The target is DNA-directed RNA polymerase subunit Rpo5 from a Candidatus Woesearchaeota archaeon, possibly a single domain of it.

Target sequence: MPKTIKIQDHILVPKHVLLTKEEAQALFSKYNITPSQMPMISAKDPAIKELNAEVGDVIKVLRNSQTEKDAVFFRIVKAD

Starting antibody Fv, numbered sequentially along each chain (H: marks heavy, L: light, and unprefixed residues are the target's): VH: EVQLEQSGAELMKPGASVKISCKATGYTFTNFYMEWIKQRPGHSLEWIGEINLGSGKTYYNEKVKGKVTFTADASSNTAYMQLSSLTSEDSAVYYCARSRSIMQYWGQGTTLTVSS VL: DIELTQSPATLSVTPGDSVSLSCRASQSVLDFLHWYQQKSHESPRLLIKYASLLESGIPSRFSGSGSGTDFTLSINSVETEDFGVYFCQQDRVYSTTFGGGTKLDIK

This is the structural model for those sequences.
Amino acid sequence: MPKTIKIQDHILVPKHVLLTKEEAQALFSKYNITPSQMPMISAKDPAIKELNAEVGDVIKVLRNSQTEKDAVFFRIVKAD
Amino acid sequence: EVQLEQSGAELMKPGASVKISCKATGYTFTNFYMEWIKQRPGHSLEWIGEINLGSGKTYYNEKVKGKVTFTADASSNTAYMQLSSLTSEDSAVYYCARSRSIMQYWGQGTTLTVSS
Amino acid sequence: DIELTQSPATLSVTPGDSVSLSCRASQSVLDFLHWYQQKSHESPRLLIKYASLLESGIPSRFSGSGSGTDFTLSINSVETEDFGVYFCQQDRVYSTTFGGGTKLDIK
């Protein structure tokens, strides 16, 4: 990379994806979970800084590990 | 800064149609939903419906079925709500609100008065 | 539709008092319940998301609690700028609905 490397492109950082409204609603329904049951992530966290996430948005975290292939985690955005 | 600017007050006669605009600035227009809310004097807020600004998909409150049409113009960052067959029951302040999950930013409101 | 019943309809207080506003749902909305403030001649302002998650820029004297059918908005040490009408809103199911509001007045 001639200028900068984005934090999301670093091999050790899991990919973070901002869910749409429909995706978040489907998540809550499919897994029978509520926003209060979700782990939180700061809107200013380097891993999601480029997503322009707002308080209450849902982040999907994708992991590639040798022990937990296709691992997926979810977080809700909070204010600092 | 995120701003929603609505069109000005309207004085209309029964049976007419009106189109209210909501112009968005300060964010990428198509990444969000536009919500529309009605508030009659001395009454609470009533959700009219929403439009996905990316896909154009709409959802309407069943109580307004056939009364309301949502559209959007991405090139002008403007959402529209058209009300048809106006009656005195349609006299209210109408708000647009931007959401991805929740209605975080609201327009200033558009006052509609329908009188004979 | 899910009915949201807010009580009291009006609450008269002196600045510095602490208050609690109630919102009750006709059926469970889990924690898909939000709170708004509307001052005279203004559009609503979002205060609390998902029952208890404080919106950016909202003073910490505001807090929310509850889940299911019973929810509370609390204001610790009311300031003169807090007078207005407070609405709860559910968005667990379509159509989304609002409560009737609680007017917070100066005594």
């Amino acid at each position: 990379m001639p200028k900068t490397i984005k934090i999301q492109d670093h091999i050790l950082v899991p990919k973070h994806v901002l869910l749409t409204k429909e995706e978040a609603q489907a998540l809550f329904s499919k897994y029978n979970i509520t926003p209060s049951q979700m782990p939180m992530i700061s809107a200013k966290d380097p891993a999601i800084k480029e997503l322009n996430a707002e308080v209450g948005d849902v982040i999907k975290v994708l992991r590639n590990s040798q022990t937990e292939k296709d691992a997926v985690f979810f977080r809700i955005v909070k204010a600092d | 800064e995120v701003q929603l600017e609505q069109s000005g007050a309207e004085l209309m006669k029964p049976g007419a149609s009106v189109k209210i605009s909501c112009k968005a600035t300060g964010y990428t227009f198509t990444n969000f939903y536009m919500e529309w809310i009605k508030q009659r004097p001395g009454h609470s807020l009533e959700w009219i419906g929403e439009i996905n600004l990316g896909s154009g998909k709409t959802y309407y409150n069943e109580k307004v079925k056939g009364k309301v049409t949502f559209t959007a113009d991405a090139s002008s960052n403007t959402a529209y709500m058209q009300l048809s067959s106006l009656t005195s029951e349609d006299s209210a302040v109408y708000y647009c609100a931007r959401s991805r999950s929740i209605m975080q930013y609201w327009g200033q409101g558009t006052t509609l008065t329908v009188s004979s | 539709d899910i009915e949201l019943t807010q009580s009291p309809a009006t609450l008269s207080v002196t600045p510095g008092d602490s208050v609690s506003l109630s919102c009750r749902a006709s059926q469970s909305v889990l924690d898909f319940l939000h709170w708004y403030q509307q001052k005279s001649h203004e559009s609503p302002r979002l205060l609390i998301k998902y029952a208890s998650l404080l919106e950016s820029g909202i003073p910490s004297r505001f807090s929310g609690s509850g889940s299911g059918t019973d929810f509370t908005l609390s204001i610790n040490s009311v300031e003169t700028e807090d007078f207005g009408v407070y609405f709860c809103q559910q968005d667990r199911v379509y159509s989304t609905t609002f409560g009737g509001g609680t007017k917070l007045d100066i005594k």

All structures and binding effects described here are computed predictions, not laboratory measurements.

Trial 1 applies L:F32Y + L:L54T to the starting design, and predicted affinity decreases. In CDR-L1, L:F32 lies against the nonpolar F28 and P35, while L:L54 in CDR-L2 only grazes V55 and A79. Both replacements add a hydroxyl, but the variant cannot be placed reliably on the target, so the cause is unclear. The starting design remains the current lead.

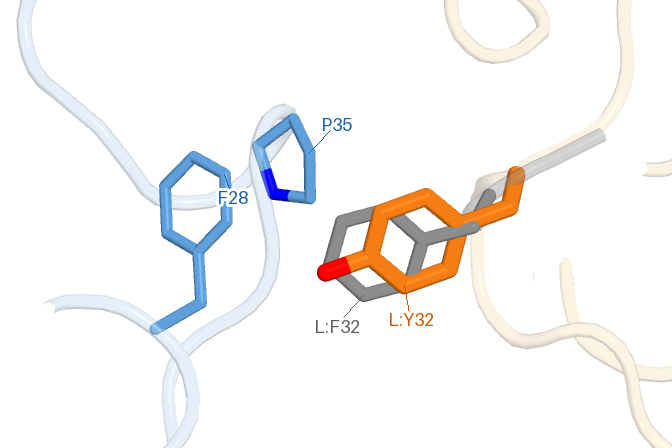
L:F32Y beside F28 and P35, with the old side chain in gray, the new one in orange and target residues in blue. Only one of the repeated predictions is pictured each time, with dashes for its possible hydrogen bonds; only those that persist from model to model count as bonds in the text.

Trial 2 combines H:Y33W + H:R100W + L:D31F and is predicted to diminish binding. Originally, H:Y33 in CDR-H1 rests on K21 and E22 and hydrogen-bonds to E22. H:R100 in CDR-H3 forms a salt bridge with D57, and L:D31 in CDR-L1 hydrogen-bonds to S36. Bulky aromatics may serve these polar partners poorly, though the variant's pose is too uncertain to confirm that.

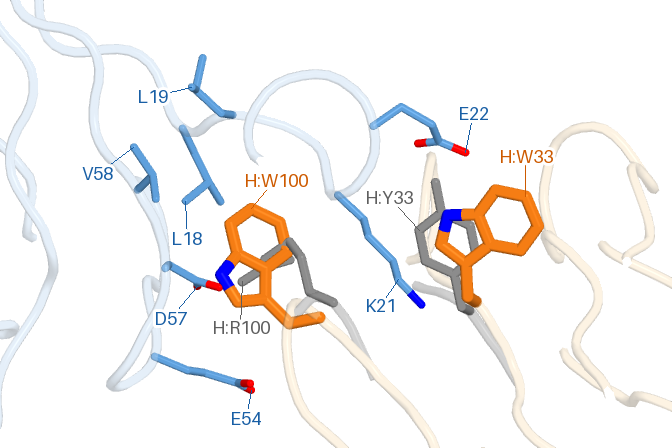
H:R100W and H:Y33W, overlaid on the earlier design's pose, near K21, E22 and D57.

Trial 3 makes L:L53P, and the modelled interface deteriorates. The CDR-L2 leucine sits against M40 on a target strand. Proline has less reach and restricts the backbone, so it may lose this contact or distort the loop. Without a dependable pose, both explanations are tentative.

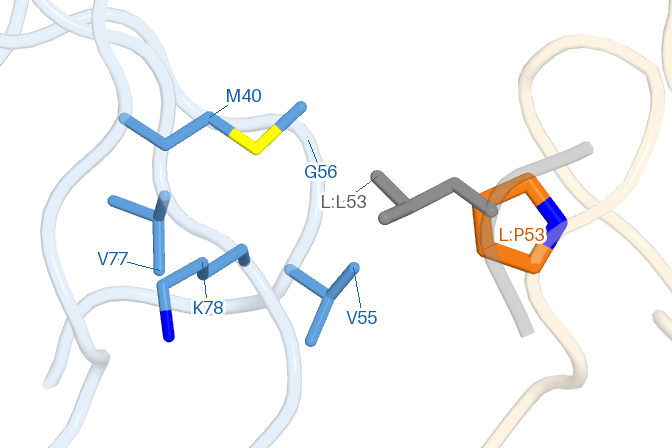
L:L53P near M40, V55 and K78.

Trial 4 makes L:K49L, and predicted affinity increases sharply. This framework lysine leans on V55 and hydrogen-bonds to its backbone. Leucine gives up the bond but keeps the packing, which suggests that a nonpolar neighbour suits V55 better than a charged one. Elsewhere, H:N52 gains a hydrogen bond to E22 and L:L53 reaches K78, while L:Y50 leaves G56. This variant becomes the current lead.

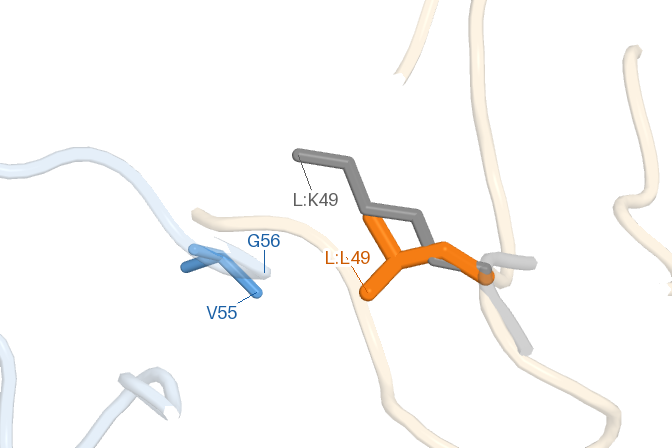
L:K49L beside V55 and G56.

Trial 5 tests H:R100Y + H:Y105A + L:Y94N, and the modelled interface deteriorates badly. The new H:Y100 spreads over L18, L19, T20 and D57 and hydrogen-bonds to the L19 backbone, but it cannot form the salt bridge. The other edits remove faint contacts, from CDR-H3 to E54 and from CDR-L3 to K21. Losing the charge pair is a plausible cause that extra packing fails to offset, and the current lead stands.

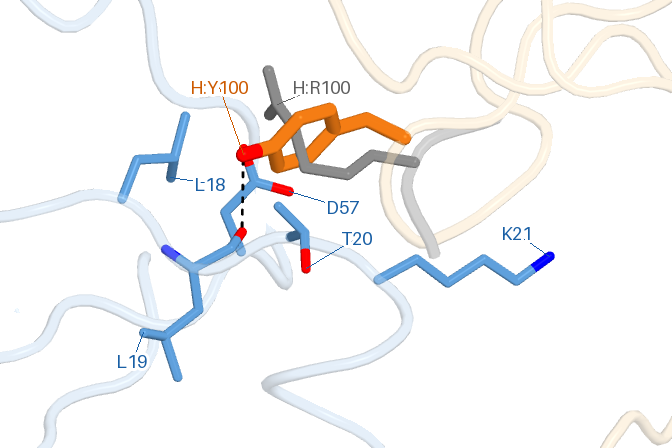
H:R100Y among L18, L19, T20 and D57.

Trial 6 pairs L:F32I + L:L49H, which is predicted to diminish binding greatly. Isoleucine still meets F28 and P35, whereas the more polar histidine only brushes V55 and G56. The hydrogen bond from H:N52 to E22 also disappears. Looser packing on V55 may be responsible, although removing the aromatic ring from L:32 could contribute too.

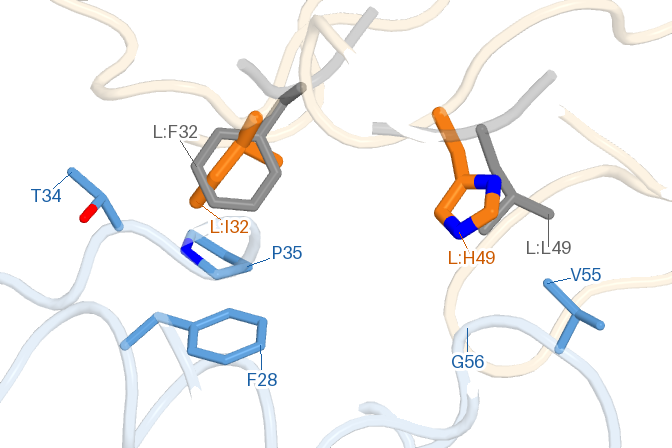
L:F32I and L:L49H with F28, P35, V55 and G56.

Trial 7 introduces H:R100Y + H:S101K + L:L49N, and predicted affinity decreases steeply. The edits remove the arginine paired with D57, put a long charged chain where a CDR-H3 serine skims G56, and make the partner of V55 polar. No trustworthy pose emerges, so their individual effects remain unknown.

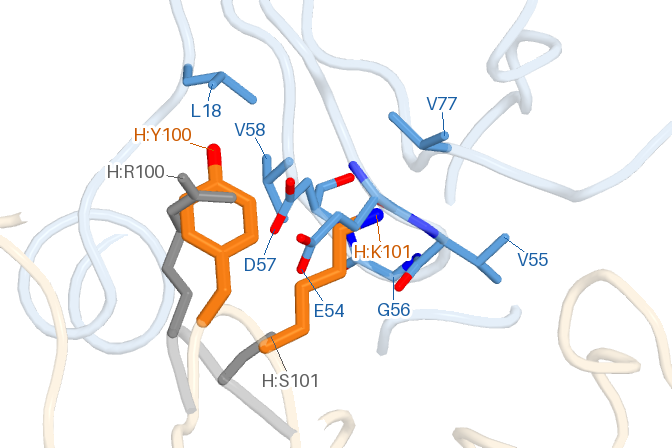
H:R100Y and H:S101K, overlaid on the earlier design's pose, near E54, G56 and D57.

In trial 8, with H:R98S + H:R100S, the modelled interface deteriorates severely. These CDR-H3 arginines form salt bridges with E54 and D57, respectively. H:S98 makes no lasting contact, while H:S100 manages a hydrogen bond to D57 and H:Y105 picks one up with E54. Neutral hydrogen bonds appear to be poor substitutes for positive charge against this acidic patch.

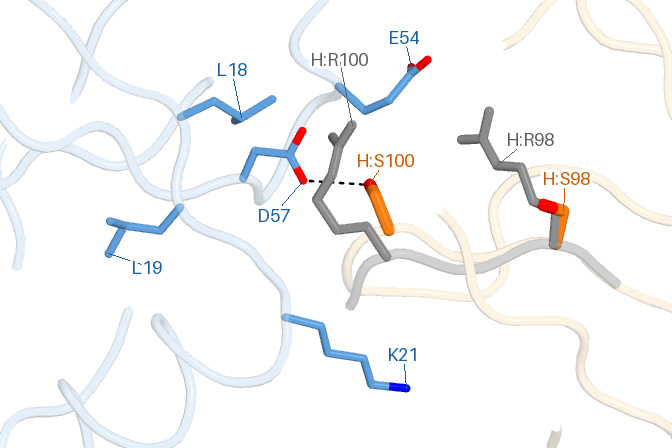
H:R100S and H:R98S facing E54 and D57.

Trial 9 makes H:N52D + L:L30M + L:Y94G, and predicted affinity holds about steady. In CDR-H2, aspartate replaces a hydrogen bond to E22 with a nearby like charge. Methionine in CDR-L1 rests on T34 as leucine does, and glycine drops a marginal contact with K21. The contacts do not explain why the apparent repulsion costs so little. The edits are not kept.

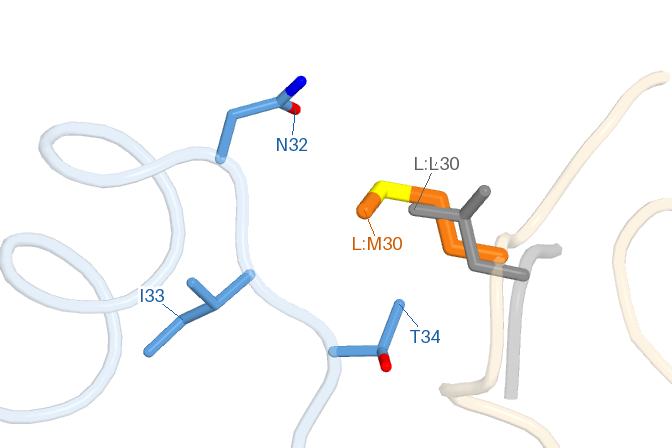
L:L30M near N32, I33 and T34.

Trial 10 joins H:S101L + L:L53M and is predicted to boost binding. Where serine hardly reaches G56, H:L101 lies against K21 and A24 on a target helix. L:M53 keeps M40 and K78 and exchanges V55 for I76. Both plausibly improve nonpolar packing, leucine through added bulk and methionine through flexibility, but their shares cannot be separated. Both enter the current lead.

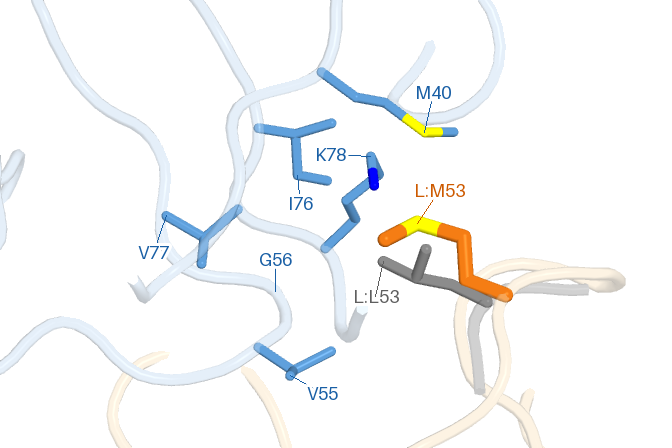
L:L53M among M40, V55, I76 and K78.

Trial 11 makes L:E55Y, and the modelled interface is essentially unchanged in quality. The CDR-L2 glutamate sits at the fringe of V55 and A79, while tyrosine settles against V55. H:R100 also reaches L18. An aromatic ring is a reasonable partner for valine, yet the added packing brings no clear benefit here, and the edit is set aside.

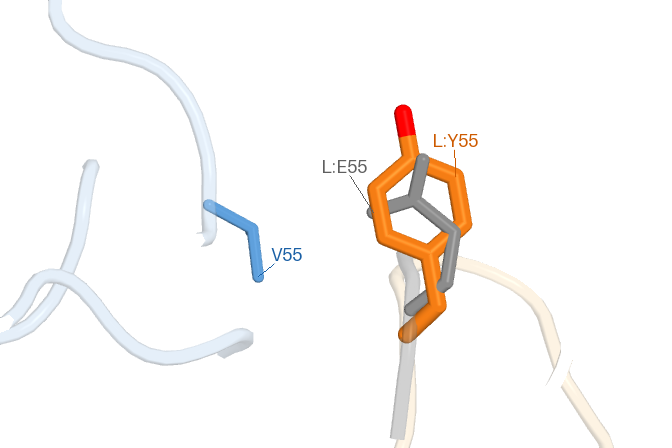
L:E55Y beside V55.

Trial 12 tests L:F32Y alone, with little change in predicted affinity. Tyrosine holds P35 but loses F28. On the heavy chain, H:R100 gains L18, while the H:E35 salt bridge to K21 and the H:N52 hydrogen bond to E22 are lost. The hydroxyl seems tolerated in this background, but the current lead keeps phenylalanine.

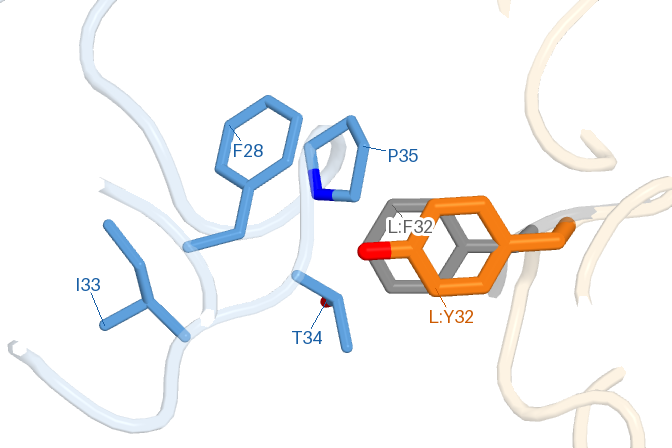
L:F32Y with F28, I33, T34 and P35.

Trial 13 applies H:Y33Q + L:D31Y, and predicted affinity decreases. Glutamine retains K21 but loses both the packing and the hydrogen bond with E22. In the current lead, L:D31 hydrogen-bonds to T34 and to the side chain and backbone of S36. Tyrosine keeps the T34 bond and touches P35, but lets go of S36. Either loss could account for the decline.

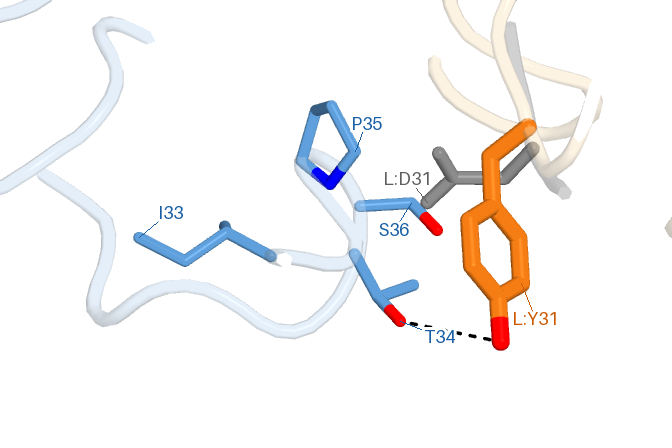
L:D31Y near T34, P35 and S36.

Trial 14 uses H:R98S + H:R100L and is predicted to diminish binding substantially. Both salt bridges vanish again, and leucine only skims D57 and the stretch from L18 to K21. New contacts from H:Q104 and H:Y105 to E54 do not compensate. As with the serine pair, the likely problem is that acidic residues are left without positive partners.

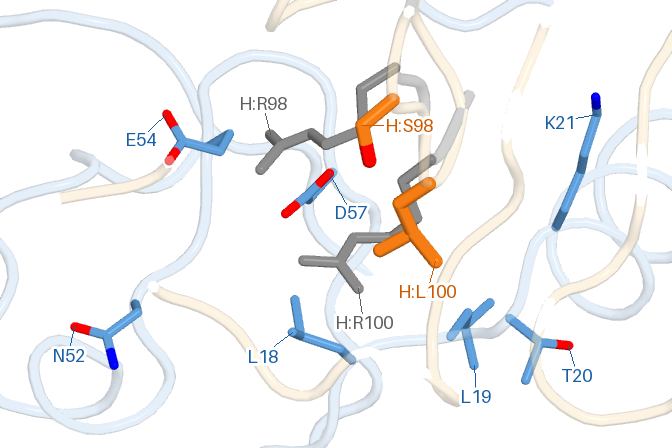
H:R100L and H:R98S near L18, K21, E54 and D57.

Trial 15 makes the single edit L:D31I, and the modelled interface deteriorates markedly. Isoleucine touches P35 but forms none of aspartate's hydrogen bonds to T34 and S36. S36 lies near the start of a helix, where exposed backbone NH groups often favor a small, negatively charged acceptor. With no other edit present, this is good evidence that the position needs that polar chemistry.

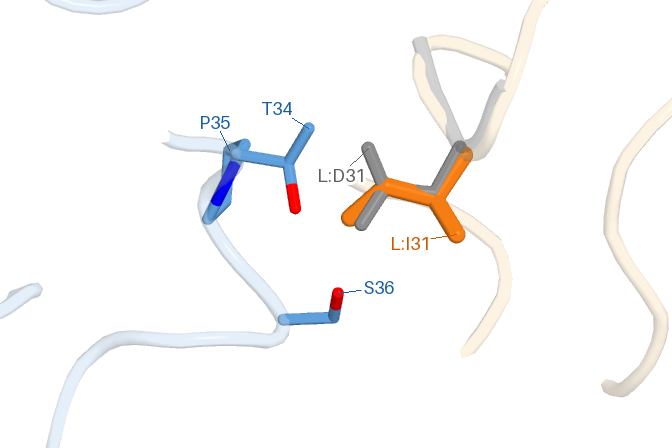
L:D31I beside T34, P35 and S36.

Trial 16 pairs H:Y105D + L:L54M, leaving predicted affinity roughly level. Aspartate puts a like charge near E54, which the tyrosine only grazes, and methionine stays as loosely associated with V55 and A79 as leucine. L:Y94 gains a hydrogen bond to K21. Both edited positions seem peripheral, and neither edit is carried forward.

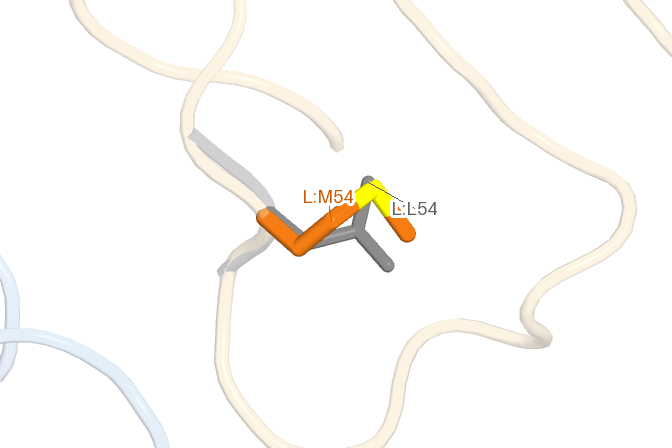
L:L54M, with no target residue close enough to be drawn.

With L:D31L + L:M53W in trial 17, predicted affinity decreases considerably. Leucine rests on T34 without aspartate's hydrogen bonds. Tryptophan keeps M40 and I76 but swaps K78 for P35, and H:Y33 and H:N52 each lose a contact with E22. The result echoes L:D31I, so losing aspartate may be explanation enough, leaving the effect of tryptophan unresolved.

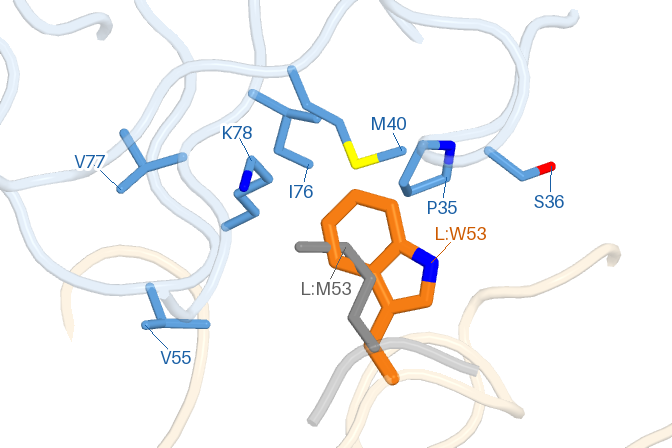
L:M53W among P35, M40, I76 and K78.

Trial 18 combines L:F32Y + L:E55Y + L:D91N, and the modelled interface improves. This time L:Y32 keeps both F28 and P35 and hydrogen-bonds to the I33 backbone, while L:Y55 rests on V55. H:L101 extends to F28 and H:R100 to L18 and K21, although L:D31 loses its T34 hydrogen bond and its packing on S36. Position L:91 in CDR-L3 has no persistent target contact before or after. Since each tyrosine is neutral alone, removing the charge may help indirectly, or the edits may cooperate. All three join the current lead.

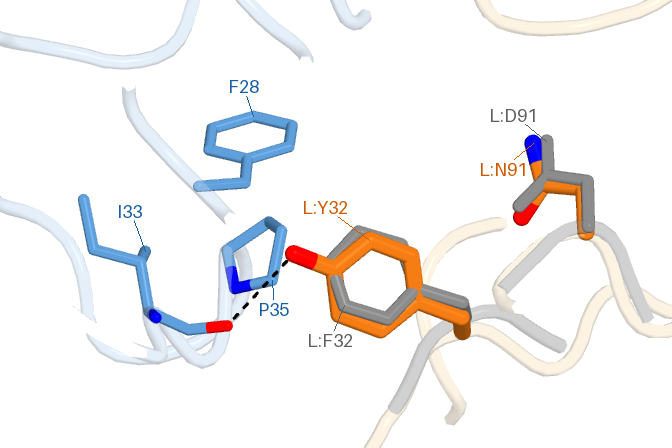
L:F32Y and L:D91N with F28, I33 and P35.

This last variant is the best design overall, carrying H:S101L + L:F32Y + L:K49L + L:L53M + L:E55Y + L:D91N. Its interface is modelled with confidence, and its predicted affinity is far above that of the start.

Final sequence: VH: EVQLEQSGAELMKPGASVKISCKATGYTFTNFYMEWIKQRPGHSLEWIGEINLGSGKTYYNEKVKGKVTFTADASSNTAYMQLSSLTSEDSAVYYCARSRLIMQYWGQGTTLTVSS VL: DIELTQSPATLSVTPGDSVSLSCRASQSVLDYLHWYQQKSHESPRLLILYASMLYSGIPSRFSGSGSGTDFTLSINSVETEDFGVYFCQQNRVYSTTFGGGTKLDIK

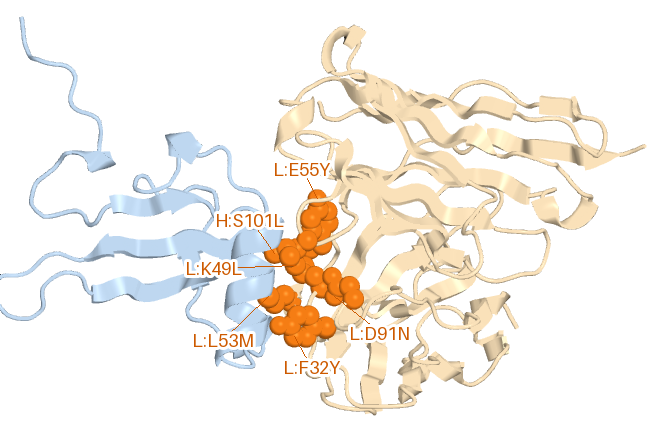
The whole final complex, with the target in pale blue, the binder in pale orange and side chains that differ from the start as orange spheres.

Against this target, the predictions favor preserving polar anchors and building nonpolar packing around them. The acidic E54 and D57 are best met by H:R98 and H:R100, although neither arginine is replaced alone. K21 pairs with the negative H:E35 and H:E50, which are never edited, and H:Y33 supplies a ring and a hydrogen bond at K21 and E22. At T34 and S36, the predictions favor the small hydrogen-bond acceptor L:D31.

For packing, the clearest predicted gain comes from leucine at L:49 against V55. The favored design also has leucine at H:101 against K21, A24 and F28, flexible methionine at L:53 against M40, I76 and K78, and an aromatic ring at L:32 over F28 and P35. Tyrosines at L:32 and L:55 show a benefit only when combined with each other and with L:N91. Positions L:30, L:94, H:52 and H:105 appear more permissive, judging from combined edits.

The predictions argue against neutralizing the CDR-H3 arginines, placing hydrophobic or aromatic residues at L:31, returning polar or charged residues to L:49, and putting proline at L:53. Extra surface contact does not appear to repay the loss of a well-placed charge.